A minibinder against an acyl-CoA thioesterase

The starting design was an 80-residue helical minibinder that laid its second helix, and the loop after it, against an acyl-CoA thioesterase from Eubacteriales. All structures and outcomes described here were computed, and none was measured in an experiment.

Target sequence: METINERDMAFSRIESSVRMQPVHGNPQGTVHGGELIKFMEDTAGIAAMKHAGGNVVAARVDELVFHKPINIGSIVTFIAQVAYAGSTSMQVILTVVVHDLNNFEKSETALTAFFTMVHLDNNGRPKKIPTLKFNTDIESELYALGEKKYNENKNKPNTY

Starting binder sequence: HLFKSMKASEIALFLVKEYAESGEEEAFQVLLQAIDFFLSAENYAGGRLTKEDLEEVLAIMKEADPEKYEELKRFIESLQ

Modelled complex:
Amino acid sequence: METINERDMAFSRIESSVRMQPVHGNPQGTVHGGELIKFMEDTAGIAAMKHAGGNVVAARVDELVFHKPINIGSIVTFIAQVAYAGSTSMQVILTVVVHDLNNFEKSETALTAFFTMVHLDNNGRPKKIPTLKFNTDIESELYALGEKKYNENKNKPNTY
Amino acid sequence: HLFKSMKASEIALFLVKEYAESGEEEAFQVLLQAIDFFLSAENYAGGRLTKEDLEEVLAIMKEADPEKYEELKRFIESLQ
């Protein structure tokens, strides 16, 4: 009775907001790269775990686009959603937005990325995941992007 | 296409050239953030930044803006 054959794309969507603290900073006052990727990977991982129903690992991050700096003291939202589901792997789109402190509803995209996440059984072996159902035009476009990325990565190692 | 797989070196070179063309402080800060990210990340599919890659980025900055070159050099050193 625990078998889930299909999940909506919206189900995996996760948002996590954080105020960037001095401890997260590098010497220039921006968020240190190691902390930034940790927040990104954690959020993408939760989205993948929601879709898969269990443990996941990050195999790679790709498709980075850097738009805006992310500074200490800013309010930042990490948005993740599973855009494509293969047999055991997922392409998770990750967006980082920075909010205007005087108008929280105004935000700017600072960074976008794709994470490849793999569902694992208790023995650390890849395990089958539910298929992905999508209902809107936006979701269909996300799926197409994720499928294209999955196909590009199919025969690649974790490095380029 | 919004998402494109690129080597870390290609992104860093693109960003330093964006600064060289615009002179905008925001573009400089984006370059710094990308370099920090690529020196910190172990699982980026486009690889890591090598010493040679950083030297190339620095050479472009030195020609474009010697003051920012010194700042960039200090920043890179602070991460290592």
């Amino acid at each position: 009775m625990e078998t889930i054959n299909e999940r909506d794309m919206a189900f995996s969507r996760i948002e996590s907001s954080v105020r960037m603290q001095p401890v997260h900073g590098n010497p220039q006052g921006t968020v240190h790269g190691g902390e930034l990727i940790k927040f990104m990977e954690d959020t993408a991982g939760i989205a993948a775990m929601k879709h898969a129903g269990g443990n996941v690992v990050a195999a790679r991050v790709d498709e980075l686009v850097f738009h805006k700096p992310i500074n200490i003291g800013s309010i930042v939202t990490f948005i993740a959603q599973v855009a494509y589901a293969g047999s055991t792997s997922m392409q998770v789109i990750l967006t980082v937005v920075v909010h205007d402190l005087n108008n929280f509803e105004k935000s700017e995209t600072a960074l976008t990325a794709f994470f490849t996440m793999v569902h694992l059984d208790n023995n650390g072996r890849p395990k089958k995941i539910p298929t992905l159902k999508f209902n809107t035009d936006i979701e269909s476009e996300l799926y197409a992007l994720g499928e294209k990325k999955y196909n590009e990565n199919k025969n690649k190692p974790n490095t380029y | 296409h919004l998402f494109k797989s690129m080597k870390a070196s290609e992104i860093a070179l693109f960003l330093v050239k964006e600064y060289a063309e615009s002179g905008e402080e925001e573009a400089f800060q984006v370059l710094l953030q990308a370099i920090d990210f690529f020196l910190s990340a172990e699982n980026y599919a486009g690889g890591r930044l090598t010493k040679e890659d950083l030297e190339e980025v620095l050479a472009i900055m030195k020609e474009a803006d010697p003051e920012k070159y010194e700042e960039l050099k200090r920043f890179i050193e602070s991460l290592q």

Binder Ile11, Val30, Ala34, Phe37 and Phe38 gathered around target Phe66. Nearby, binder Asp36 hydrogen-bonded to target Asn26 and His32, while binder Asn43 and Ala45 paired their backbones with target Val61. Each mutant of the binder was compared with the working design, meaning the best so far.

The first mutant combined Q33M and F37Y. Gln33 had hydrogen-bonded to the backbone of target Lys68 and Ile70, and Phe37 had touched target Ile37, Met40, Leu64 and Phe66. The mutant was predicted to engage the target about as strongly as the starting design, which was retained. Met33 lay against target Leu36, Phe66, Pro69 and Leu111, so nonpolar packing may have offset the lost hydrogen bonds.

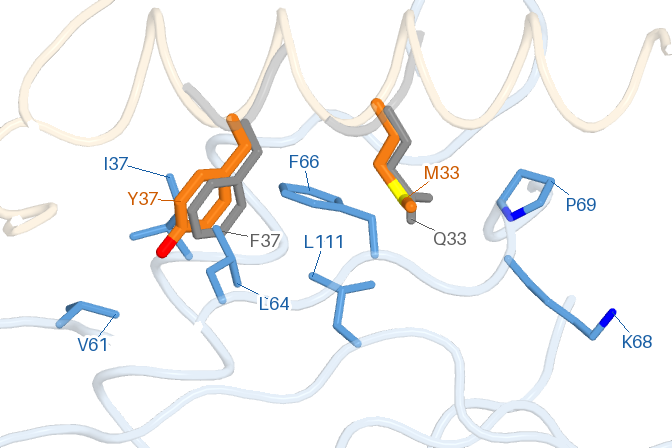
Q33M and F37Y near target Leu64, Phe66 and Pro69, with old side chains gray, new ones orange and target residues blue. Each close-up shows one of several predicted models, with close polar atoms joined by dashes; the text goes by what most predictions agree on, which may be fewer bonds.

Q33I was then paired with F37Y, replacing the same residues. Modelled binding dropped sharply, and no reliable placement emerged. Only position 33 differed from the previous mutant, implicating isoleucine, whose branch near the backbone may fit poorly where flexible methionine was accommodated.

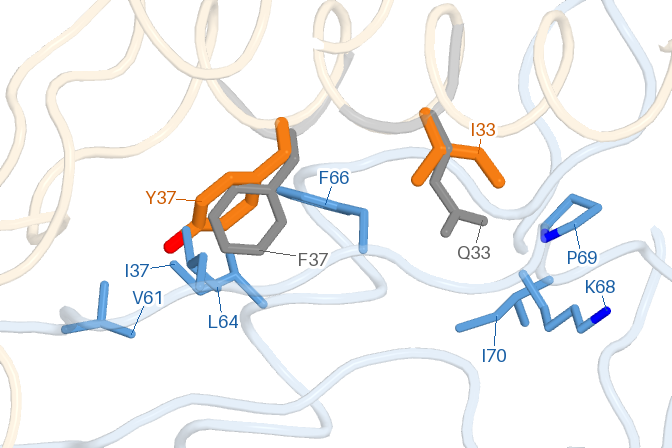
Q33I and F37Y, overlaid on the earlier pose, near target Phe66, Lys68 and Ile70.

A41M and A45R altered an alanine that grazed target Ile37 and another that rested on target Arg60 and Asp62. The computed complex appeared about as stable as before, and the working design stood. Met41 reached target Ile37 and Val61. Arg45 formed a salt bridge with target Asp62, but its closeness to target Arg60 and Lys149, both positive, may have cancelled the benefit.

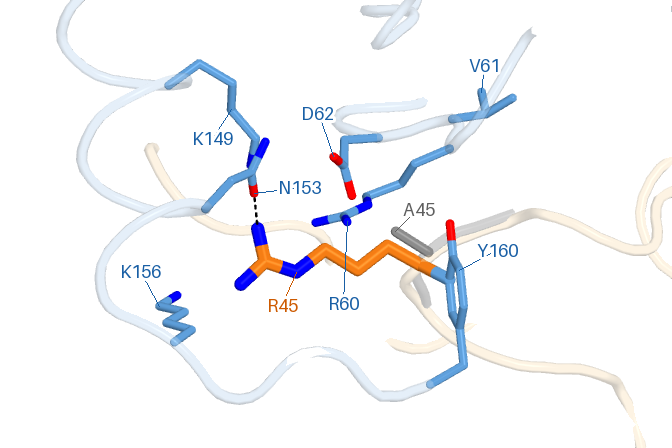
A45R among target Arg60, Asp62, Lys149 and Asn153.

A34D put a carboxylate in place of a methyl group touching target Phe66. Predicted binding got much worse, and the pose was uncertain. Burying a charge against an aromatic face probably cost hydration without supplying a partner.

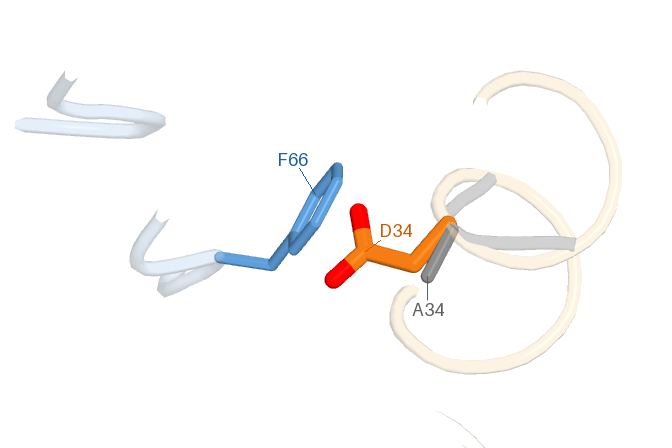
A34D, overlaid on the earlier pose, beside target Phe66.

L32E and F37L changed a leucine lying on target Gln28 and the phenylalanine beside target Leu64 and Phe66. Expected binding persisted roughly unchanged, and neither mutation was kept. Glu32 hydrogen-bonded to target Gln28, and Leu37 met target Gly33 and Phe66, suggesting that position 37 did not require a ring.

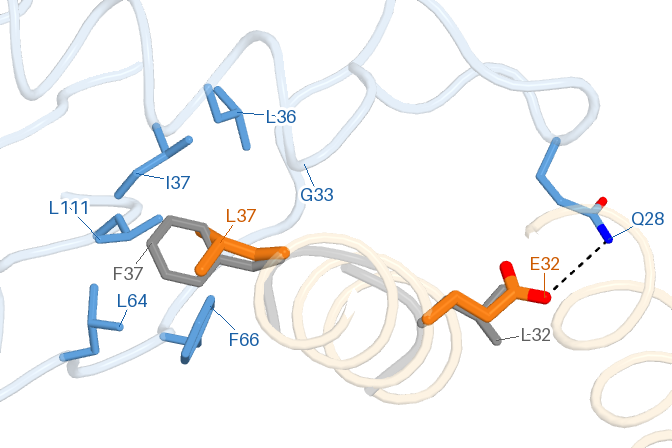
L32E and F37L near target Gln28, Gly33 and Phe66.

Q33Y and S40D replaced the glutamine bonded to target Lys68 and Ile70 and a serine bonded to the backbone of target Gly34. The predicted effect was strongly unfavorable, with no dependable pose. Either a bulky ring or a charge pressed against the target backbone could have been responsible.

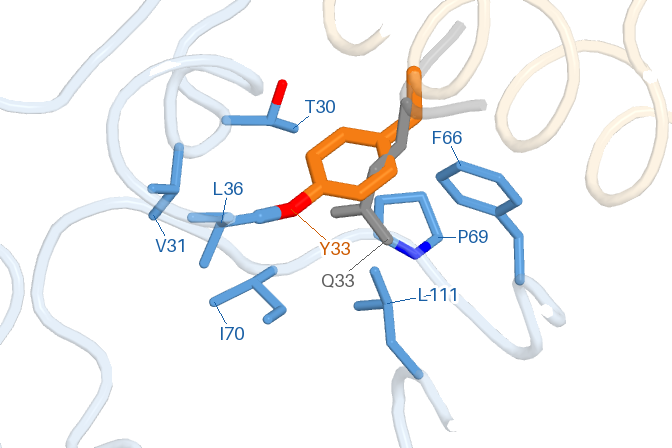
Q33Y near target Thr30, Leu36, Phe66 and Ile70.

V30E and G46I changed a valine touching target Phe66 and Lys68 and a glycine with no regular contact. This mutant was predicted to engage far less strongly than the working design and could not be placed reliably. Glutamate may have disrupted the nonpolar cover of target Phe66, or isoleucine may have strained the binder's loop.

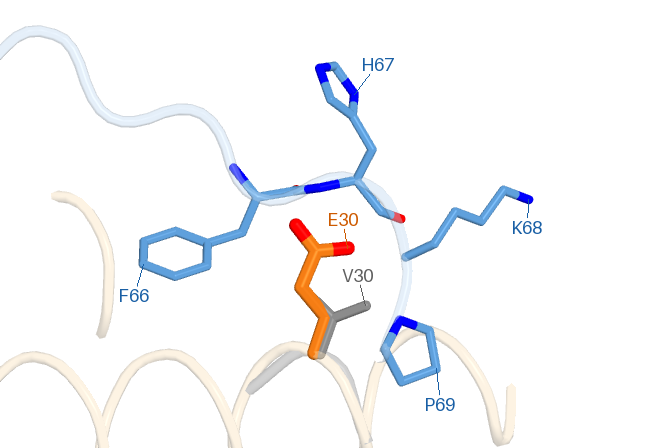
V30E, overlaid on the earlier pose, near target Phe66, Lys68 and Pro69.

A34P and A45W replaced the alanines at target Phe66 and Val61, respectively. Binding fell steeply in the model, leaving the pose unresolved. Proline tends to break helices and tryptophan needs considerable room, so either was a plausible cause.

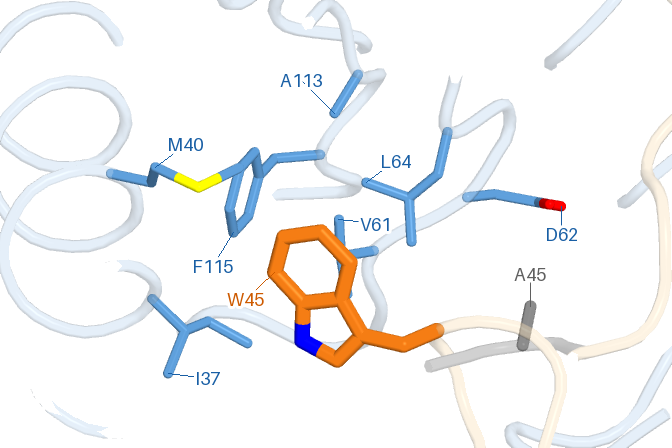
A45W, overlaid on the earlier pose, near target Ile37, Val61 and Leu64.

K4L and I11V altered a lysine whose backbone bonded to target Glu63 and an isoleucine resting on target Phe66. The modelled complex appeared less stable, and its arrangement was doubtful. Shortening residue 11 may have loosened the packing, though the loss of lysine's charge could also have mattered.

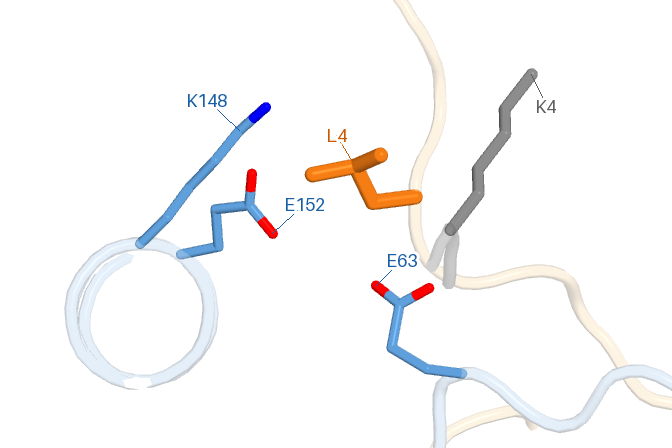
K4L near target Glu63, Lys148 and Glu152.

F38W and E71W enlarged a ring lying on target Leu64 and Phe66 and replaced a glutamate that only brushed target Gln28. Computed binding became far worse, without a trustworthy pose. Crowding at position 38 was one possibility, but the two tryptophans were not examined separately.

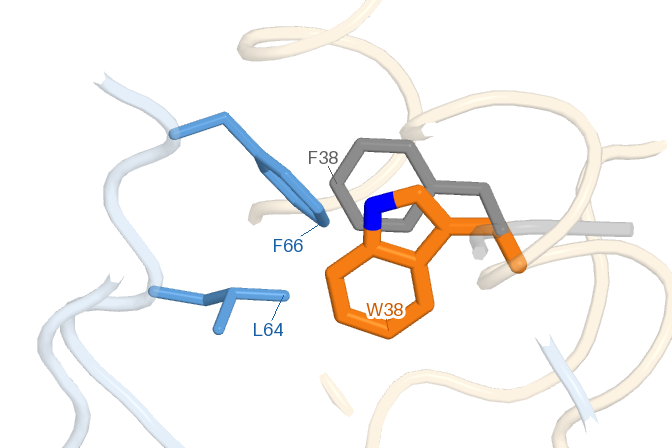
F38W beside target Leu64 and Phe66.

I11F and A45V enlarged the isoleucine on target Phe66 and the alanine paired with target Val61. Predicted binding deteriorated. Phe11 spread over target Leu64, Val65 and Phe66, and Val45 kept the backbone pairing, so the new contacts did not readily explain the decline.

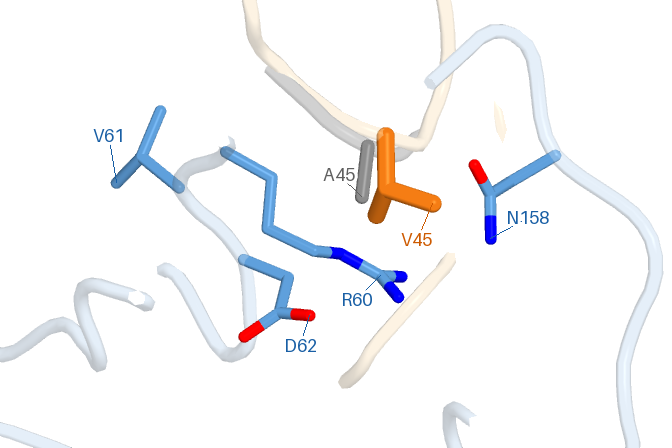
A45V near target Arg60, Val61, Asp62 and Asn158.

F37L and A41V changed the phenylalanine among target Ile37, Met40, Leu64 and Phe66 and the alanine grazing target Ile37. The computed effect was favorable, and this mutant became the working design. Leu37 met target Leu36, Leu64 and Phe66, while Val41 settled against target Ile37. Since F37L had brought no gain alongside L32E, valine's fuller packing may have contributed, although neither mutation was isolated.

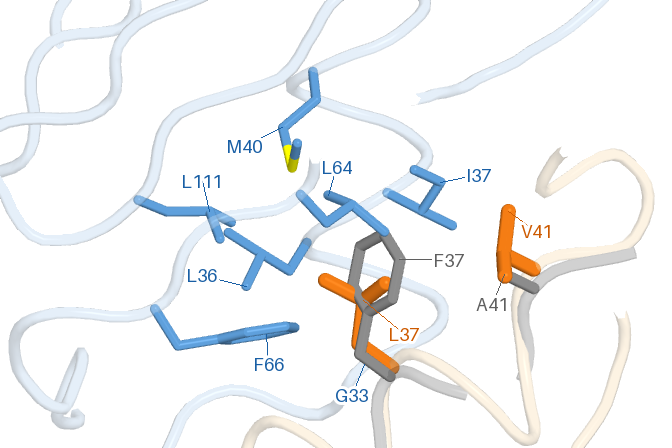
F37L and A41V near target Leu36, Ile37, Leu64 and Phe66.

Y44I removed a ring that spanned target Val61, Asp62 and Leu64. The mutant was predicted to engage less strongly than the working design and was set aside. Of those partners Ile44 retained only Leu64, suggesting that tyrosine's breadth mattered.

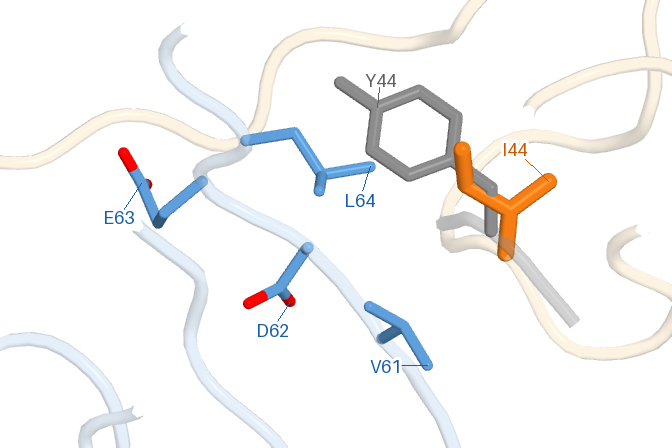
Y44I beside target Val61, Asp62 and Leu64.

Q33F and F38N replaced the glutamine, now bonded to the backbone of target Ile70, and the ring on target Leu64 and Phe66. Modelled binding dropped greatly, and no convincing placement was found. Position 33 may have lacked room for a ring, or asparagine may have been too polar for position 38.

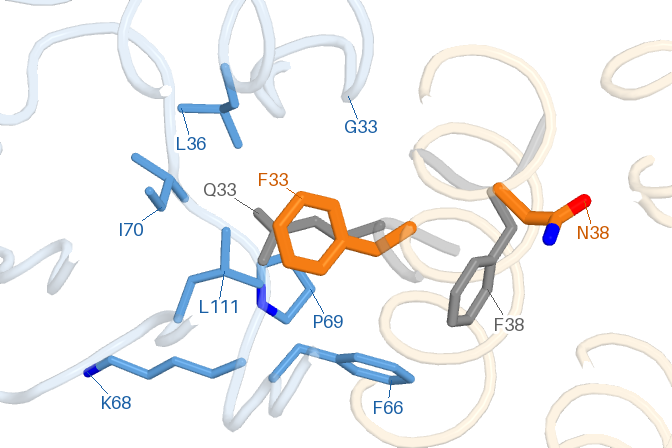
Q33F and F38N near target Leu36, Phe66 and Ile70.

F3M and Q33N changed a phenylalanine that by then had no lasting target contact and the glutamine touching target Leu36, Pro69 and Ile70. The predicted complex appeared more stable, and both mutations were carried forward. Met3 reached target Phe114 and Leu145, while Asn33 touched target Thr30 and kept the backbone bond to Ile70. Binder Gln29 also gained a hydrogen bond to target Asn71. The shorter amide may have seated the helix better, but its share could not be separated from methionine's.

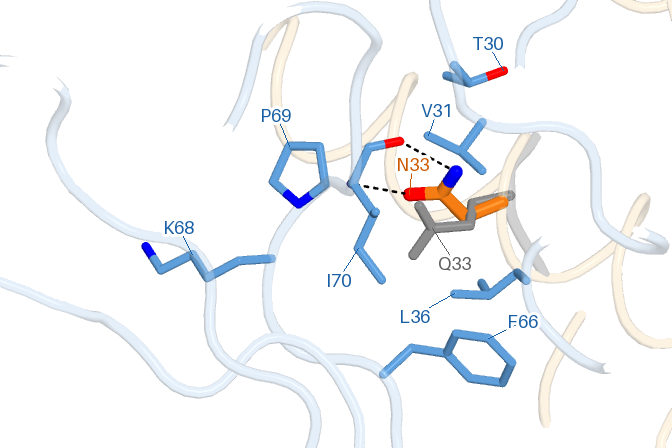
Q33N near target Thr30, Pro69 and Ile70.

F75Q replaced a ring lying on target Asn26 and Gln28. Computed binding got worse, and the phenylalanine stayed. Gln75 touched only target Gln28, and binder Asp36 lost its bond to target His32, so the ring may have supported the neighboring polar contacts.

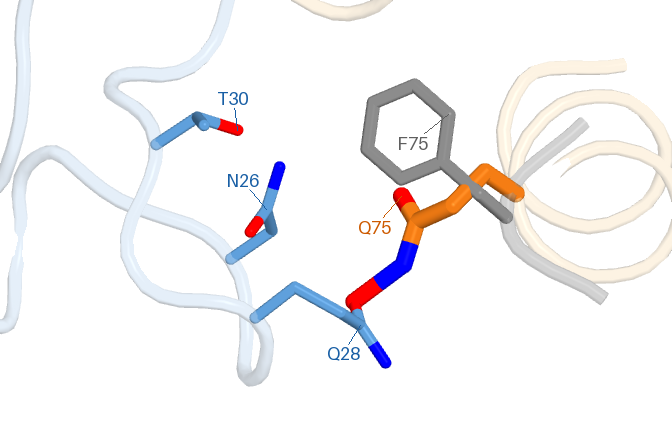
F75Q near target Asn26, Gln28 and Thr30.

E26S and D36E removed a salt bridge with target Lys68 and lengthened the aspartate bonded to target Asn26, His32 and the Gly33 backbone. Expected binding deteriorated severely, and the pose was uncertain. Hydrogen bonds are sensitive to distance, so the longer acid may have disrupted them, though the missing salt bridge could also have been responsible.

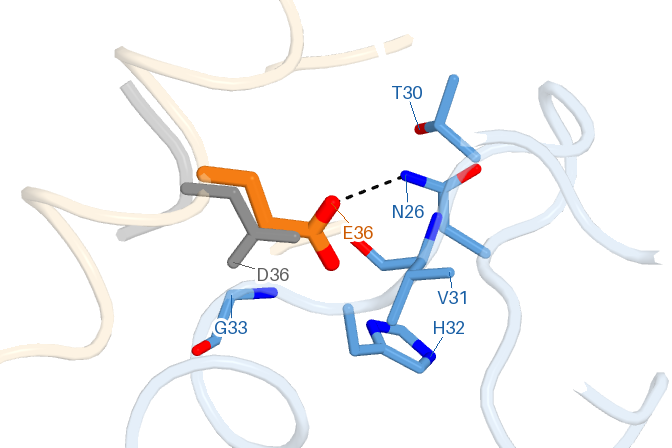
D36E near target Asn26, His32 and Gly33.

F38L shrank the side chain resting on target Leu64 and Phe66. Its predicted effect was favorable, and it joined the working design. Leu38 made only faint contact with those residues, but binder Leu37 now reached target Leu111 and binder Val41 reached target Val61. A smaller, still nonpolar residue may have let its neighbors settle closer, consistent with the poor showing of the mutants containing tryptophan or asparagine here.

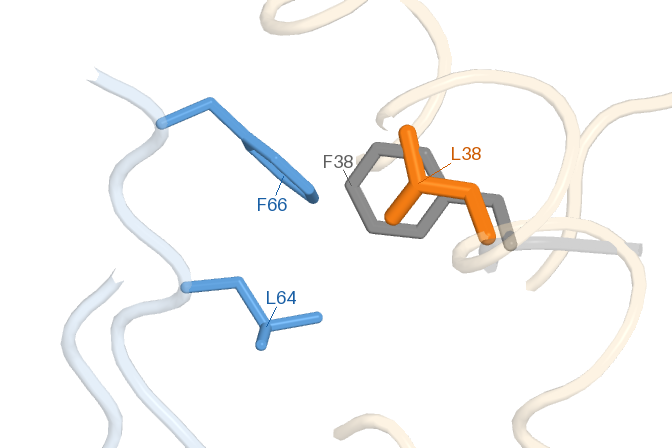
F38L beside target Leu64 and Phe66.

The best design overall carried F3M, Q33N, F37L, F38L and A41V. It had a confidently modelled interface and was predicted to bind far better than the starting design.

Final binder sequence: HLMKSMKASEIALFLVKEYAESGEEEAFQVLLNAIDLLLSVENYAGGRLTKEDLEEVLAIMKEADPEKYEELKRFIESLQ

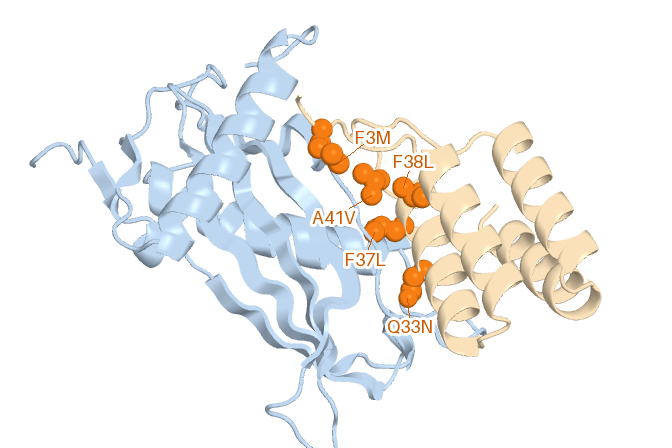
The final complex, with the target pale blue, the binder pale orange and side chains that differ from the start as orange spheres.

The predictions favored a closely fitted nonpolar surface around target Phe66 and the neighboring Ile37, Val61 and Leu64. The binder supplied it through Ile11, Val30, a small Ala34, leucines at 37 and 38, Val41 and a broad aromatic Tyr44. Polar contacts framed that surface in the best design: binder Asp36 with target Asn26 and His32, Asn33 with the backbone of target Ile70, Ser40 with that of target Gly34, and Glu26 with target Lys68. Binder residues 43 and 45 paired their backbones with target Val61, and Phe75 covered target Asn26 and Gln28.

The clearest things to avoid, according to the predictions, were an acid at binder position 34, isoleucine at 33, and the Y44I and F75Q ring losses. Paired mutations argued more tentatively against rings at 33, tryptophan at 38 or 45, asparagine at 38, acids at 30 or 40, and lengthening Asp36. Overall, the models favored fit over bulk, with moderate aliphatic side chains at the center and short polar ones meeting the target's backbone.